# An antibody Fv against a YtkA-like domain

The surface we are looking at is a stretch of β-strands and neighbouring loops on a YtkA-like domain-containing protein from Bacillaceae. Aspartates and glutamates lie here beside threonines, histidines and a few hydrophobic side chains. Our binder, an antibody Fv, covers them mostly with its heavy chain.

Here is the target: MKIVNRKSFNTWMIILIFCLTGCAANGKETPEIVKADIKLPETLASNQEIIFKVKLTQGNDSVEDADEVTFEIWKANEKEKAVLIEASHDKNGIYKARSSLEAEGVYFIQTHVTARDMHVMPKQQFAVGNVTEDELKAAEEAGEKEKSADMSGKHH

And here is the starting Fv: VH: EVQLVESGGGLVQPGGSLKLSCAASGFLFEFIRMNWVRQAPGKGLEWVARIGLKLLSYDTYYADSVKDRFTISRDDSKNTAYLQMNNLKTEDTAVYYCARLSGGSSNPTRYWGQGTLVTVSS VL: QTVVTQEPSLTVSPGGTVTLTCGSSTGAVTTDNEVNWVQQKPGQAPRGLIGSTDLRSSGTPARFSGSLLGGKAALTLSGVQPEDEAEYYCLLNYQNLGVFGGGTKLTVL

Computed backbone of the complex, before any changes:
């Protein structure tokens, strides 16, 4: 049967980094970027409890002190119906939230993270239930369109 | 270098209105939840209101003592939070602070402003 | 109405150890309450010490530690200094609503 998240290479990482660079006039080195590594179960079925996880790191450090971690989840081409789920810290920089998805299909998860004076928003595609290769391809194209729209509304 | 500066306090009669401002600098204001906290003279701290992020549709929460009379808001383009206070009562007399209070973070930028005094008196 | 209870006052000798507690009328305090500890010295604005139960804010001395103890939040000061004389408040979160305790006046003698 189709397995979850086979198209993770289709993930477009939209990282919007807000830095207070004006205060770093004498700094030689900028802090490493906070990385958010989204962890999904290998198998996802509709109408079952799903535990969404993200691991936050900065260099070799686990980031346990995030100001905000929120999962935004939507079915491909239905972003206006996205759900937002606040995550809580579990251990070792892992943040999680529980939810379920009623419909089979291709989905996106975007994690909104504020931590260490940075804001990052990695996005990843995943599948729930049986999806066709045509559906995966169509979702990849939808994700690219959404990336362009997100970028056009921010800064330079 | 993080600063929170409250303004807009003053003397007002019962039933009157005031709007407080909290100008923020030195941090990513638009991605941080903001709070108002008050302290009546000689008394302890009382949490008043919280406003969330644009992502969460600027969700708001209020203490029962101020609900339906006070409105918290924010303007992320100006890095400013506001507290509109209507139908003020003598028991609303306090120093009002804005603050970053975080449930999920020990971020070293957790700060309080210096406060602005509101006096409600006939 | 939710009440958060702290000891009204405590006294400790310099170099001593003291534990301040913060109890909830709704039951045991858990990590879901996202406990914050706040220090206020006379005539000054409050200063955050600890958030999320046990996470120190920047500039919070290592002698301050937060924990959950016996169904209450606890702030432990080990090796108390004279400048620690202050009022200490805990803040508990209840599904996005905050409730402060009445504060503990810590005297260092």
């Amino acid at each position: 049967m189709k397995i979850v998240n086979r198209k993770s290479f289709n993930t477009w990482m939209i990282i919007l980094i807000f830095c207070l660079t004006g205060c770093a006039a004498n700094g030689k080195e900028t802090p490493e970027i906070v990385k958010a590594d989204i962890k999904l179960p290998e198998t996802l079925a509709s109408n079952q409890e799903i535990i969404f996880k993200v691991k936050l790191t900065q260099g070799n450090d686990s980031v346990e002190d995030a100001d905000e971690v929120t999962f935004e989840i939507w079915k491909a081409n239905e972003k206006e119906k996205a759900v937002l789920i606040e995550a809580s810290h579990d251990k070792n920089g892992i943040y999680k939230a529980r939810s379920s998805l009623e419909a089979e299909g291709v989905y996106f998860i975007q994690t909104h993270v504020t931590a260490r004076d940075m804001h990052v928003m990695p996005k990843q595609q995943f599948a729930v239930g049986n999806v066709t290769e045509d559906e995966l391809k169509a979702a990849e194209e939808a994700g690219e369109k959404e990336k362009s729209a997100d970028m056009s509304g921010k800064h330079h | 270098e993080v600063q929170l500066v409250e303004s807009g306090g003053g003397l007002v009669q019962p039933g009157g209105s005031l709007k407080l401002s909290c100008a923020a600098s030195g941090f990513l204001f638009e991605f941080i939840r903001m709070n108002w906290v008050r302290q009546a003279p000689g008394k302890g701290l009382e949490w008043v209101a919280r406003i969330g992020l644009k992502l969460l549709s600027y969700d708001t929460y209020y203490a029962d003592s101020v609900k339906d009379r006070f409105t918290i808001s924010r303007d992320d383009s100006k890095n400013t939070a506001y507290l509109q206070m209507n139908n003020l009562k003598t028991e609303d007399t306090a120093v009002y602070y804005c603050a970053r209070l975080s449930g999920g973070s020990s971020n070293p930028t957790r700060y309080w402003g210096q406060g602005t005094l509101v006096t409600v008196s006939s | 109405q939710t009440v958060v209870t702290q000891e009204p006052s405590l006294t400790v000798s310099p170099g001593g150890t003291v534990t301040l507690t913060c109890g909830s009328s709704t039951g045991a305090v858990t990590t879901d309450n996202e406990v914050n500890w706040v220090q206020q010295k006379p005539g000054q604005a409050p200063r955050g010490l600890i958030g999320s139960t046990d996470l120190r804010s920047s500039g919070t001395p290592a002698r301050f530690s937060g924990s959950l103890l016996g169904g209450k939040a606890a702030l432990t000061l080990s090796g108390v200094q004279p400048e620690d004389e202050a009022e200490y408040y805990c803040l508990l979160n209840y599904q996005n609503l905050g409730v402060f305790g009445g504060g503990t006046k810590l005297t260092v003698l």

Numbering runs sequentially along each chain, and binder residues are marked heavy or light. All structures come from modelling, and their effects on binding are computed, not measured. Each mutant is built on the best design so far, which we call the template.

## 1. Heavy Arg33→Ser/Gly104→Ile

We begin with two residues that make little contact. Heavy Arg33, in CDR-H1, grazes target Asp67, Glu68 and Glu86, and heavy Gly104, in CDR-H3, grazes target Asp65.

The modelled interface deteriorates sharply, and no reliable pose emerges. Removing a positive charge beside three carboxylates may be responsible, although we cannot separate that from the added bulk of isoleucine.

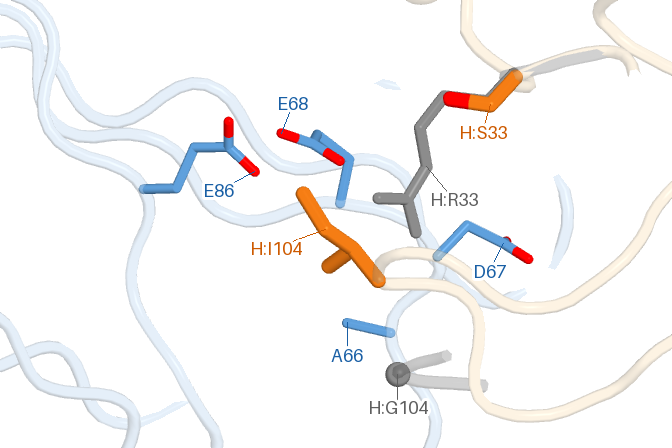
Heavy Arg33→Ser/Gly104→Ile on the template's pose, with old side chains gray, new ones orange, and target Ala66, Asp67, Glu68 and Glu86 blue. Throughout, dashed lines are the polar contacts of just the one model drawn; the description keeps to bonds found in a majority of the models.

## 2. Heavy Leu55→His/Ser106→Lys

Heavy Leu55, in CDR-H2, rests against target Thr70, Leu84 and His112, while heavy Ser106, in CDR-H3, just reaches target Asp65.

This mutant is expected to be a far weaker binder, and it cannot be placed with confidence. A polar imidazole plausibly suits that patch less well than leucine, but the lysine may contribute too.

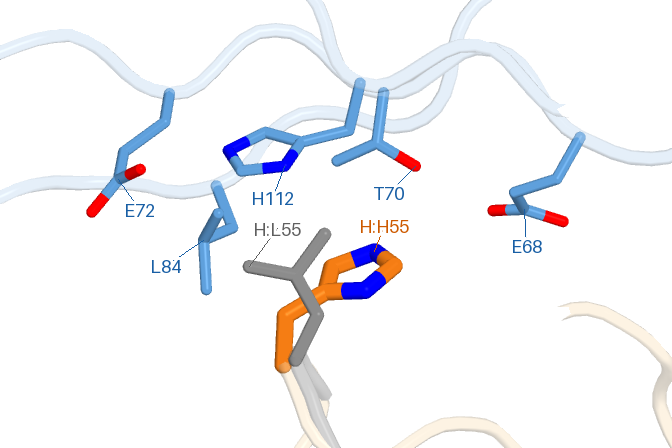
Heavy Leu55→His on the template's pose, near target Thr70, Leu84 and His112.

## 3. Heavy Phe31→Asn/Ser106→Gly

In CDR-H1, heavy Phe31 lays its ring against target Phe18, Thr114 and His119. Heavy Ser106 again starts at the edge of target Asp65.

The modelled interface deteriorates badly, leaving no trustworthy pose. Asparagine probably cannot replace the broad aromatic surface, and glycine may also loosen CDR-H3.

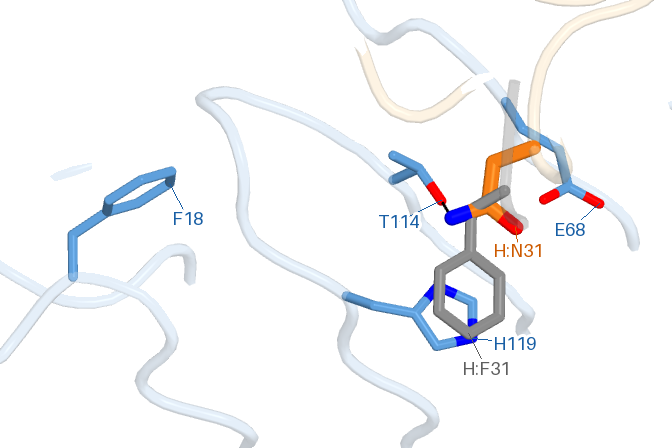
Heavy Phe31→Asn with target Phe18, Thr114 and His119.

## 4. Heavy Gly52→Arg/Gly103→Arg/Asn107→Ala

Heavy Gly52 in CDR-H2 and heavy Gly103 in CDR-H3 have no lasting contact with the target. Heavy Asn107 touches target Asp67 and hydrogen-bonds to it.

The modelled interface improves, and this becomes our template. In a shifted pose, both arginines form salt bridges with target Glu86, and heavy Arg103 also pairs with target Glu68 and hydrogen-bonds to the backbone of target Ala87. The alanine gives up the asparagine's contacts, but heavy Asp59 no longer crowds the like-charged target Glu86. Better charge matching is the likely reason, though no single substitution can claim it.

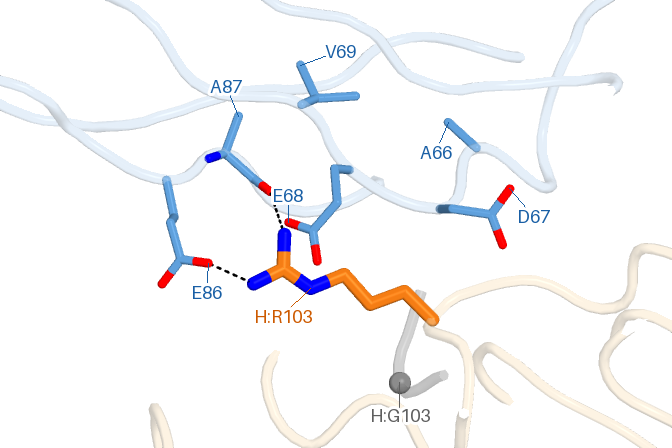
Heavy Gly103→Arg with target Glu68, Glu86 and Ala87.

## 5. Heavy Arg52→Glu/Ala107→Ser

Now the charge is reversed at heavy Arg52, a partner of target Glu86. Heavy Ala107 has no persistent contact.

We get what is expected to be a much weaker binder, with no dependable pose. The simplest reading is that a carboxylate facing target Glu86 turns attraction into repulsion.

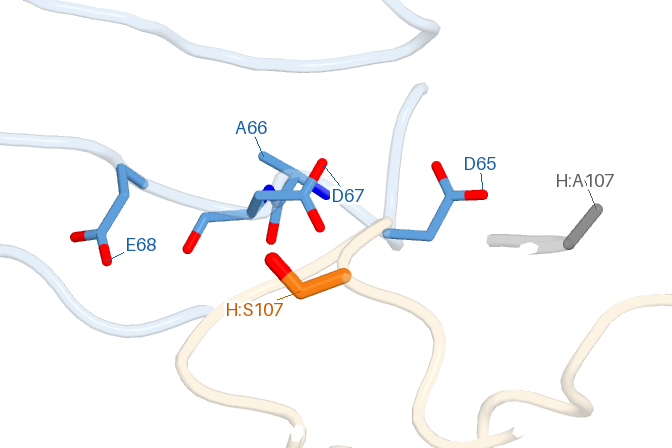
Heavy Ala107→Ser on the template's pose, near target Asp65, Ala66, Asp67 and Glu68.

## 6. Heavy Glu30→Ser/Arg33→Ser/Leu56→Tyr

Heavy Glu30 has no regular target partner, heavy Arg33 brushes target Glu68, and heavy Leu56, in CDR-H2, leans on target Glu86.

Here the modelled interface deteriorates. Neither serine engages the target, yet the tyrosine hydrogen-bonds to target Thr70 and lies against target Leu84 and Glu86. Losing the arginine's charge may outweigh those gains.

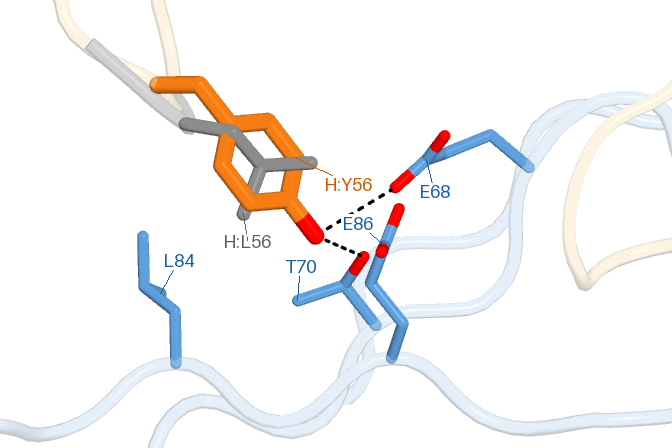
Heavy Leu56→Tyr with target Thr70, Leu84 and Glu86.

## 7. Heavy Phe27→Leu/Arg52→Tyr and light Leu55→Asp

Heavy Phe27 skims target Asp117, and heavy Arg52 pairs with target Glu86. Light Leu55, in CDR-L2, sits against target Asp65.

The modelled interface deteriorates severely. The pose moves, the new leucine still skims target Asp117, and the tyrosine hardly reaches target Glu86. Light Asp55 lands beside target Glu64 and Asp65. A lost salt bridge and added repulsion probably both hurt, even though heavy Arg33 now pairs with target Glu68 and Glu86.

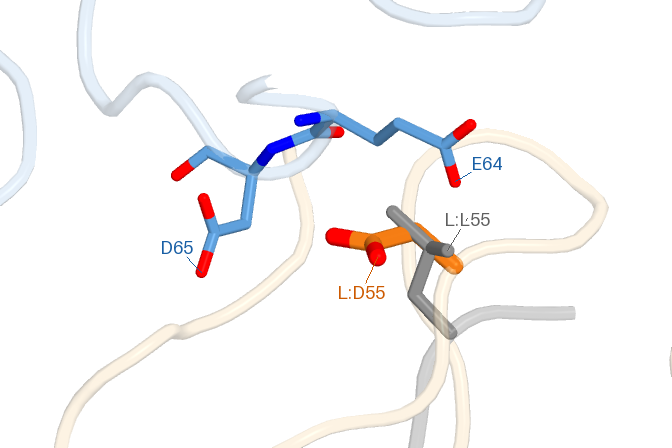
Light Leu55→Asp with target Glu64 and Asp65.

## 8. Heavy Ile32→Met/Leu53→His

Heavy Ile32, in CDR-H1, contacts target Asp67, and heavy Leu53, in CDR-H2, contacts target Glu68.

This pair is expected to give a weaker binder. Methionine and histidine keep the same partners, so the contacts do not explain the loss.

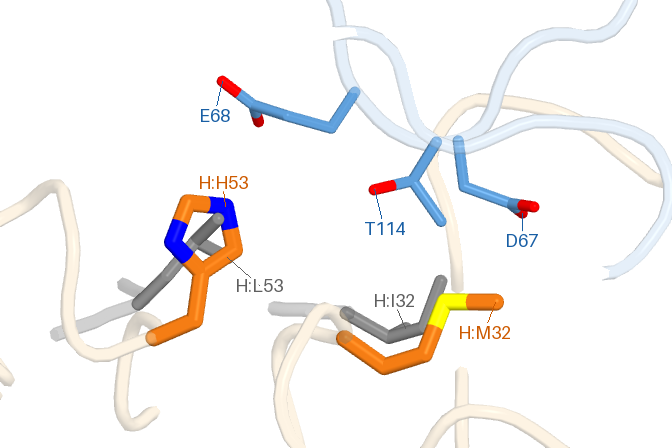
Heavy Ile32→Met/Leu53→His with target Asp67, Glu68 and Thr114.

## 9. Heavy Leu53→Tyr/Leu56→Tyr

Two CDR-H2 leucines change together: heavy Leu53, against target Glu68, and heavy Leu56, against target Glu86.

The mutant is expected to be a stronger binder, and we carry both tyrosines forward. Heavy Tyr53 spans target Glu68 and His119, while heavy Tyr56 covers target Thr70 and Leu84, hydrogen-bonding to the threonine. As the pose adjusts, heavy Arg52 adds a salt bridge to target Glu68. A ring with a polar tip seems to suit this mixed surface, which suggests that mutant 6 suffered from its other substitutions.

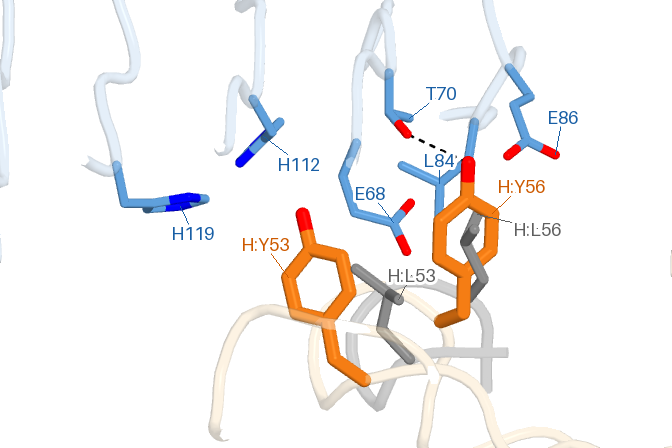
Heavy Leu53→Tyr/Leu56→Tyr with target Glu68, Thr70, Leu84 and His119.

## 10. Heavy Ile32→Thr/Arg33→Ser/Ser106→Ala

In this template, heavy Ile32 touches target Asp67 and Thr114. Heavy Arg33 makes a backbone hydrogen bond with target Glu68, and heavy Ser106 bonds to the backbone of target Asp65.

The modelled interface deteriorates steeply. Both new CDR-H1 residues disengage, the alanine settles on target Asp67, and the altered pose costs heavy Phe31 its backbone bond to target Thr114. New contacts, including heavy Ser105 with target Val69, apparently cannot make up for a loosened CDR-H1.

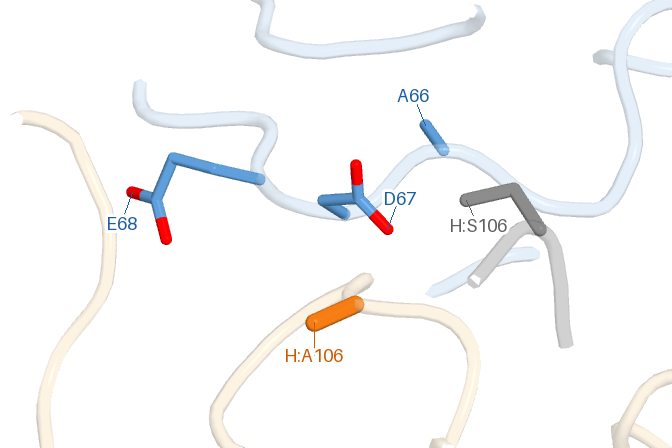
Heavy Ser106→Ala near target Ala66, Asp67 and Glu68, with the template laid onto the mutant's pose.

## 11. Heavy Phe31→Gln/Ser105→His

We return to heavy Phe31, which lies against target Thr114 and His119. Heavy Ser105 only brushes target Asp65.

A far weaker binder is expected. Glutamine reaches the same two residues and histidine stays peripheral, but heavy Ile32 loses target Thr114 and heavy Tyr53 loses target His119. Taken with mutant 3, this suggests that the phenyl ring supports the surrounding packing in a way amides cannot.

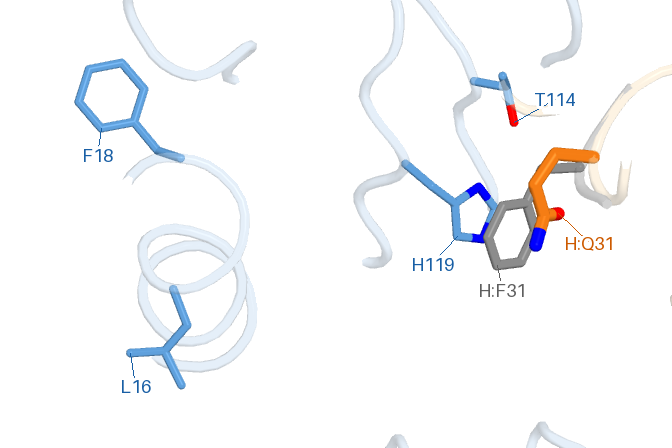
Heavy Phe31→Gln with target Phe18, Thr114 and His119.

## 12. Heavy Gly26→Ala/Leu28→Phe/Arg103→Tyr

In CDR-H1, heavy Gly26 grazes target Asp117, and heavy Leu28 nestles against target Leu20, Asp117 and Met118. Heavy Arg103 pairs with target Glu86 and bonds to the backbone of target Asp67.

With these substitutions the modelled interface deteriorates. The pose changes, the alanine has no lasting contact, and the phenylalanine trades target Leu20 for His119. The tyrosine makes only glancing contacts, so the lost salt bridge is a likely cost, although heavy Arg33 gains one with target Glu68.

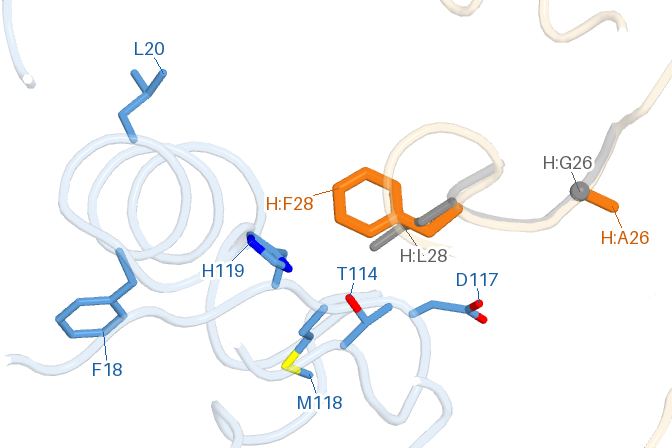
Heavy Gly26→Ala/Leu28→Phe with target Leu20, Asp117, Met118 and His119.

## 13. Heavy Gly104→Ile and light Asn93→Trp

Heavy Gly104 lies at the fringe of target Asp65, and light Asn93, in CDR-L3, has no regular target partner.

The modelled interface is essentially unchanged, so we keep the template. Isoleucine skims target Asp65 and Asp67, and tryptophan finds no partner. Elsewhere, a gained salt bridge may offset two lost packing contacts. Isoleucine being tolerated here points toward the loss of heavy Arg33 as the trouble in mutant 1.

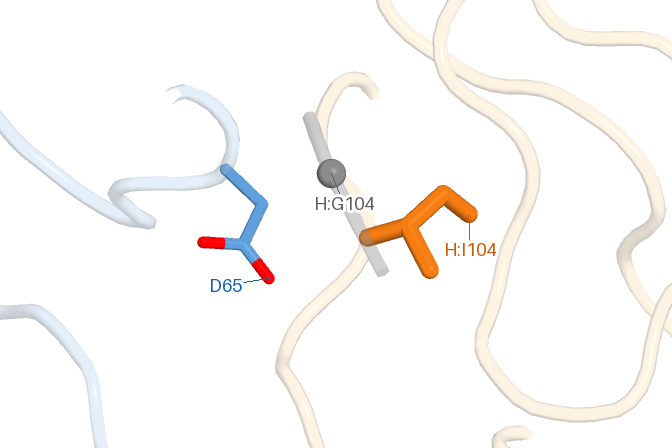
Heavy Gly104→Ile with target Asp65.

## 14. Heavy Ser106→Ala and light Glu34→His

Heavy Ser106 hydrogen-bonds to the backbone of target Asp65. Light Glu34, in CDR-L1, sits close to target Glu86.

The modelled interface improves, and both substitutions enter the template. Alanine gives up the hydrogen bond and skirts target Glu64 to Ala66, histidine just reaches target Ser88, and heavy Arg33 gains a salt bridge to target Glu68. Since the new residues touch so little, relief of repulsion between the two glutamates is a plausible reason, though neither substitution is tested alone.

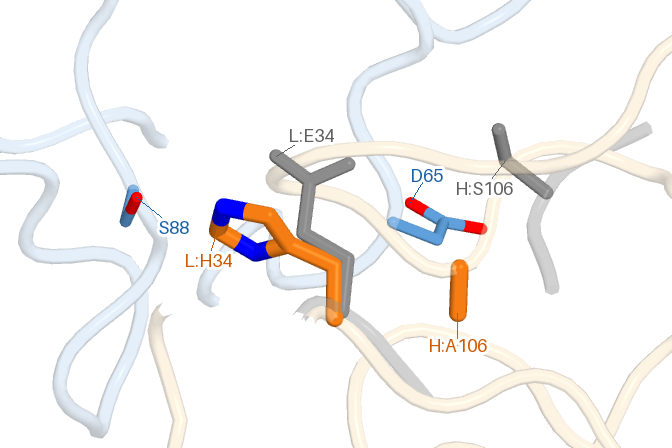
Heavy Ser106→Ala and light Glu34→His near target Asp65 and Ser88, with the earlier template laid onto the mutant's pose.

## 15. Heavy Arg33→Ser/Ser102→Thr

Heavy Arg33 now forms salt bridges with target Glu68 and Glu86, while heavy Ser102, in CDR-H3, has no persistent contact.

This mutant is expected to be a weaker binder. Neither new residue holds on to the target, and despite some added packing elsewhere, heavy Phe31 loses its backbone bond and heavy Tyr53 leaves target His119. Every mutant with heavy Ser33 has fared worse, which implicates the missing arginine without isolating it.

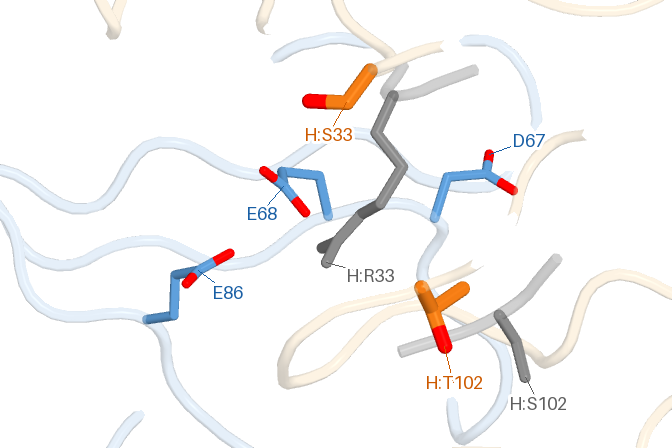
Heavy Arg33→Ser/Ser102→Thr with target Asp67, Glu68 and Glu86.

## 16. Heavy Ser102→Thr/Gly104→Ile

Heavy Ser102 again starts without a partner, and heavy Gly104 shares a backbone-to-backbone hydrogen bond with target His89.

Predicted binding stays about level, and the template stands. Threonine meets target Asp67, while isoleucine keeps the backbone bond and spreads over target Asp67, Glu68, Val69, Glu86 and Ser88. The extra contact brings no clear gain, perhaps because covering carboxylates with hydrocarbon costs them their water.

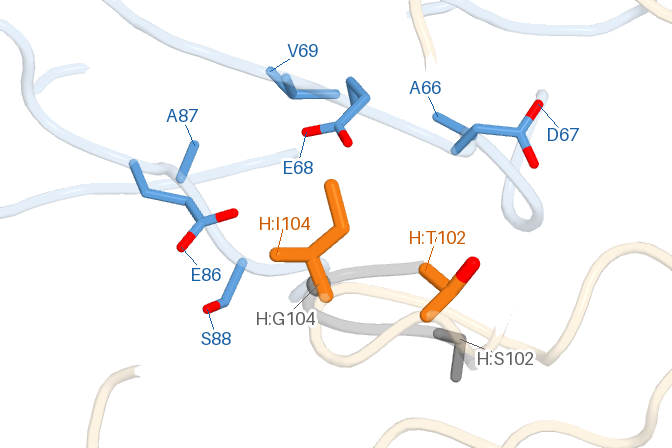
Heavy Ser102→Thr/Gly104→Ile with target Asp67, Glu68, Val69, Glu86 and Ser88.

## What this target wants

The best design is mutant 14, which is expected to be a far stronger binder than the start. It carries heavy Gly52→Arg/Leu53→Tyr/Leu56→Tyr/Gly103→Arg/Ser106→Ala/Asn107→Ala and light Glu34→His, and its interface is modelled with confidence.

Here is its sequence: VH: EVQLVESGGGLVQPGGSLKLSCAASGFLFEFIRMNWVRQAPGKGLEWVARIRYKLYSYDTYYADSVKDRFTISRDDSKNTAYLQMNNLKTEDTAVYYCARLSRGSAAPTRYWGQGTLVTVSS VL: QTVVTQEPSLTVSPGGTVTLTCGSSTGAVTTDNHVNWVQQKPGQAPRGLIGSTDLRSSGTPARFSGSLLGGKAALTLSGVQPEDEAEYYCLLNYQNLGVFGGGTKLTVL

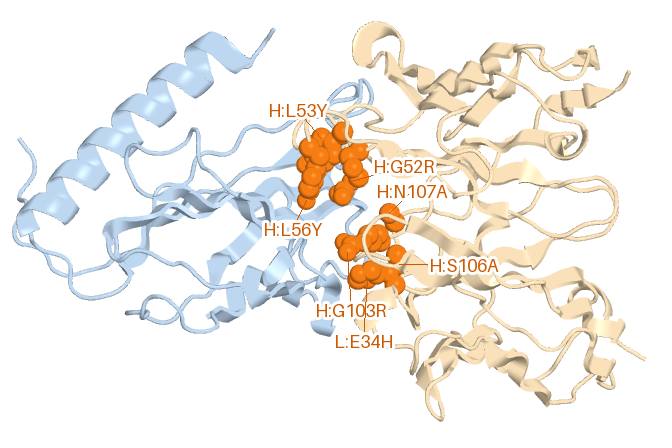
The whole final complex, with the target pale blue, the binder pale orange and side chains that differ from the start as orange spheres.

The predictions favor positive charge over the target's acidic strands. Arginines at heavy 33, 52 and 103 gather around target Glu68 and Glu86, and heavy Arg100, never varied, pairs with target Asp67.

Beside those charges, they favor hydrophobic and aromatic side chains. Heavy Phe31 covers target Phe18, Thr114 and His119, flanked by heavy Leu28 and Ile32. Heavy Tyr53 spans target Glu68 and His119, and heavy Leu55 and Tyr56 cover target Thr70 and Leu84.

Because the substitutions come in groups, each preference is an inference. With that caution, the predictions argue against removing the arginines, putting polar residues at heavy 31 or 55, or placing carboxylates at heavy 52, light 34 or light 55, where they face the target's own. Extra bulk at heavy 104 offers no clear predicted benefit, even when it adds contacts.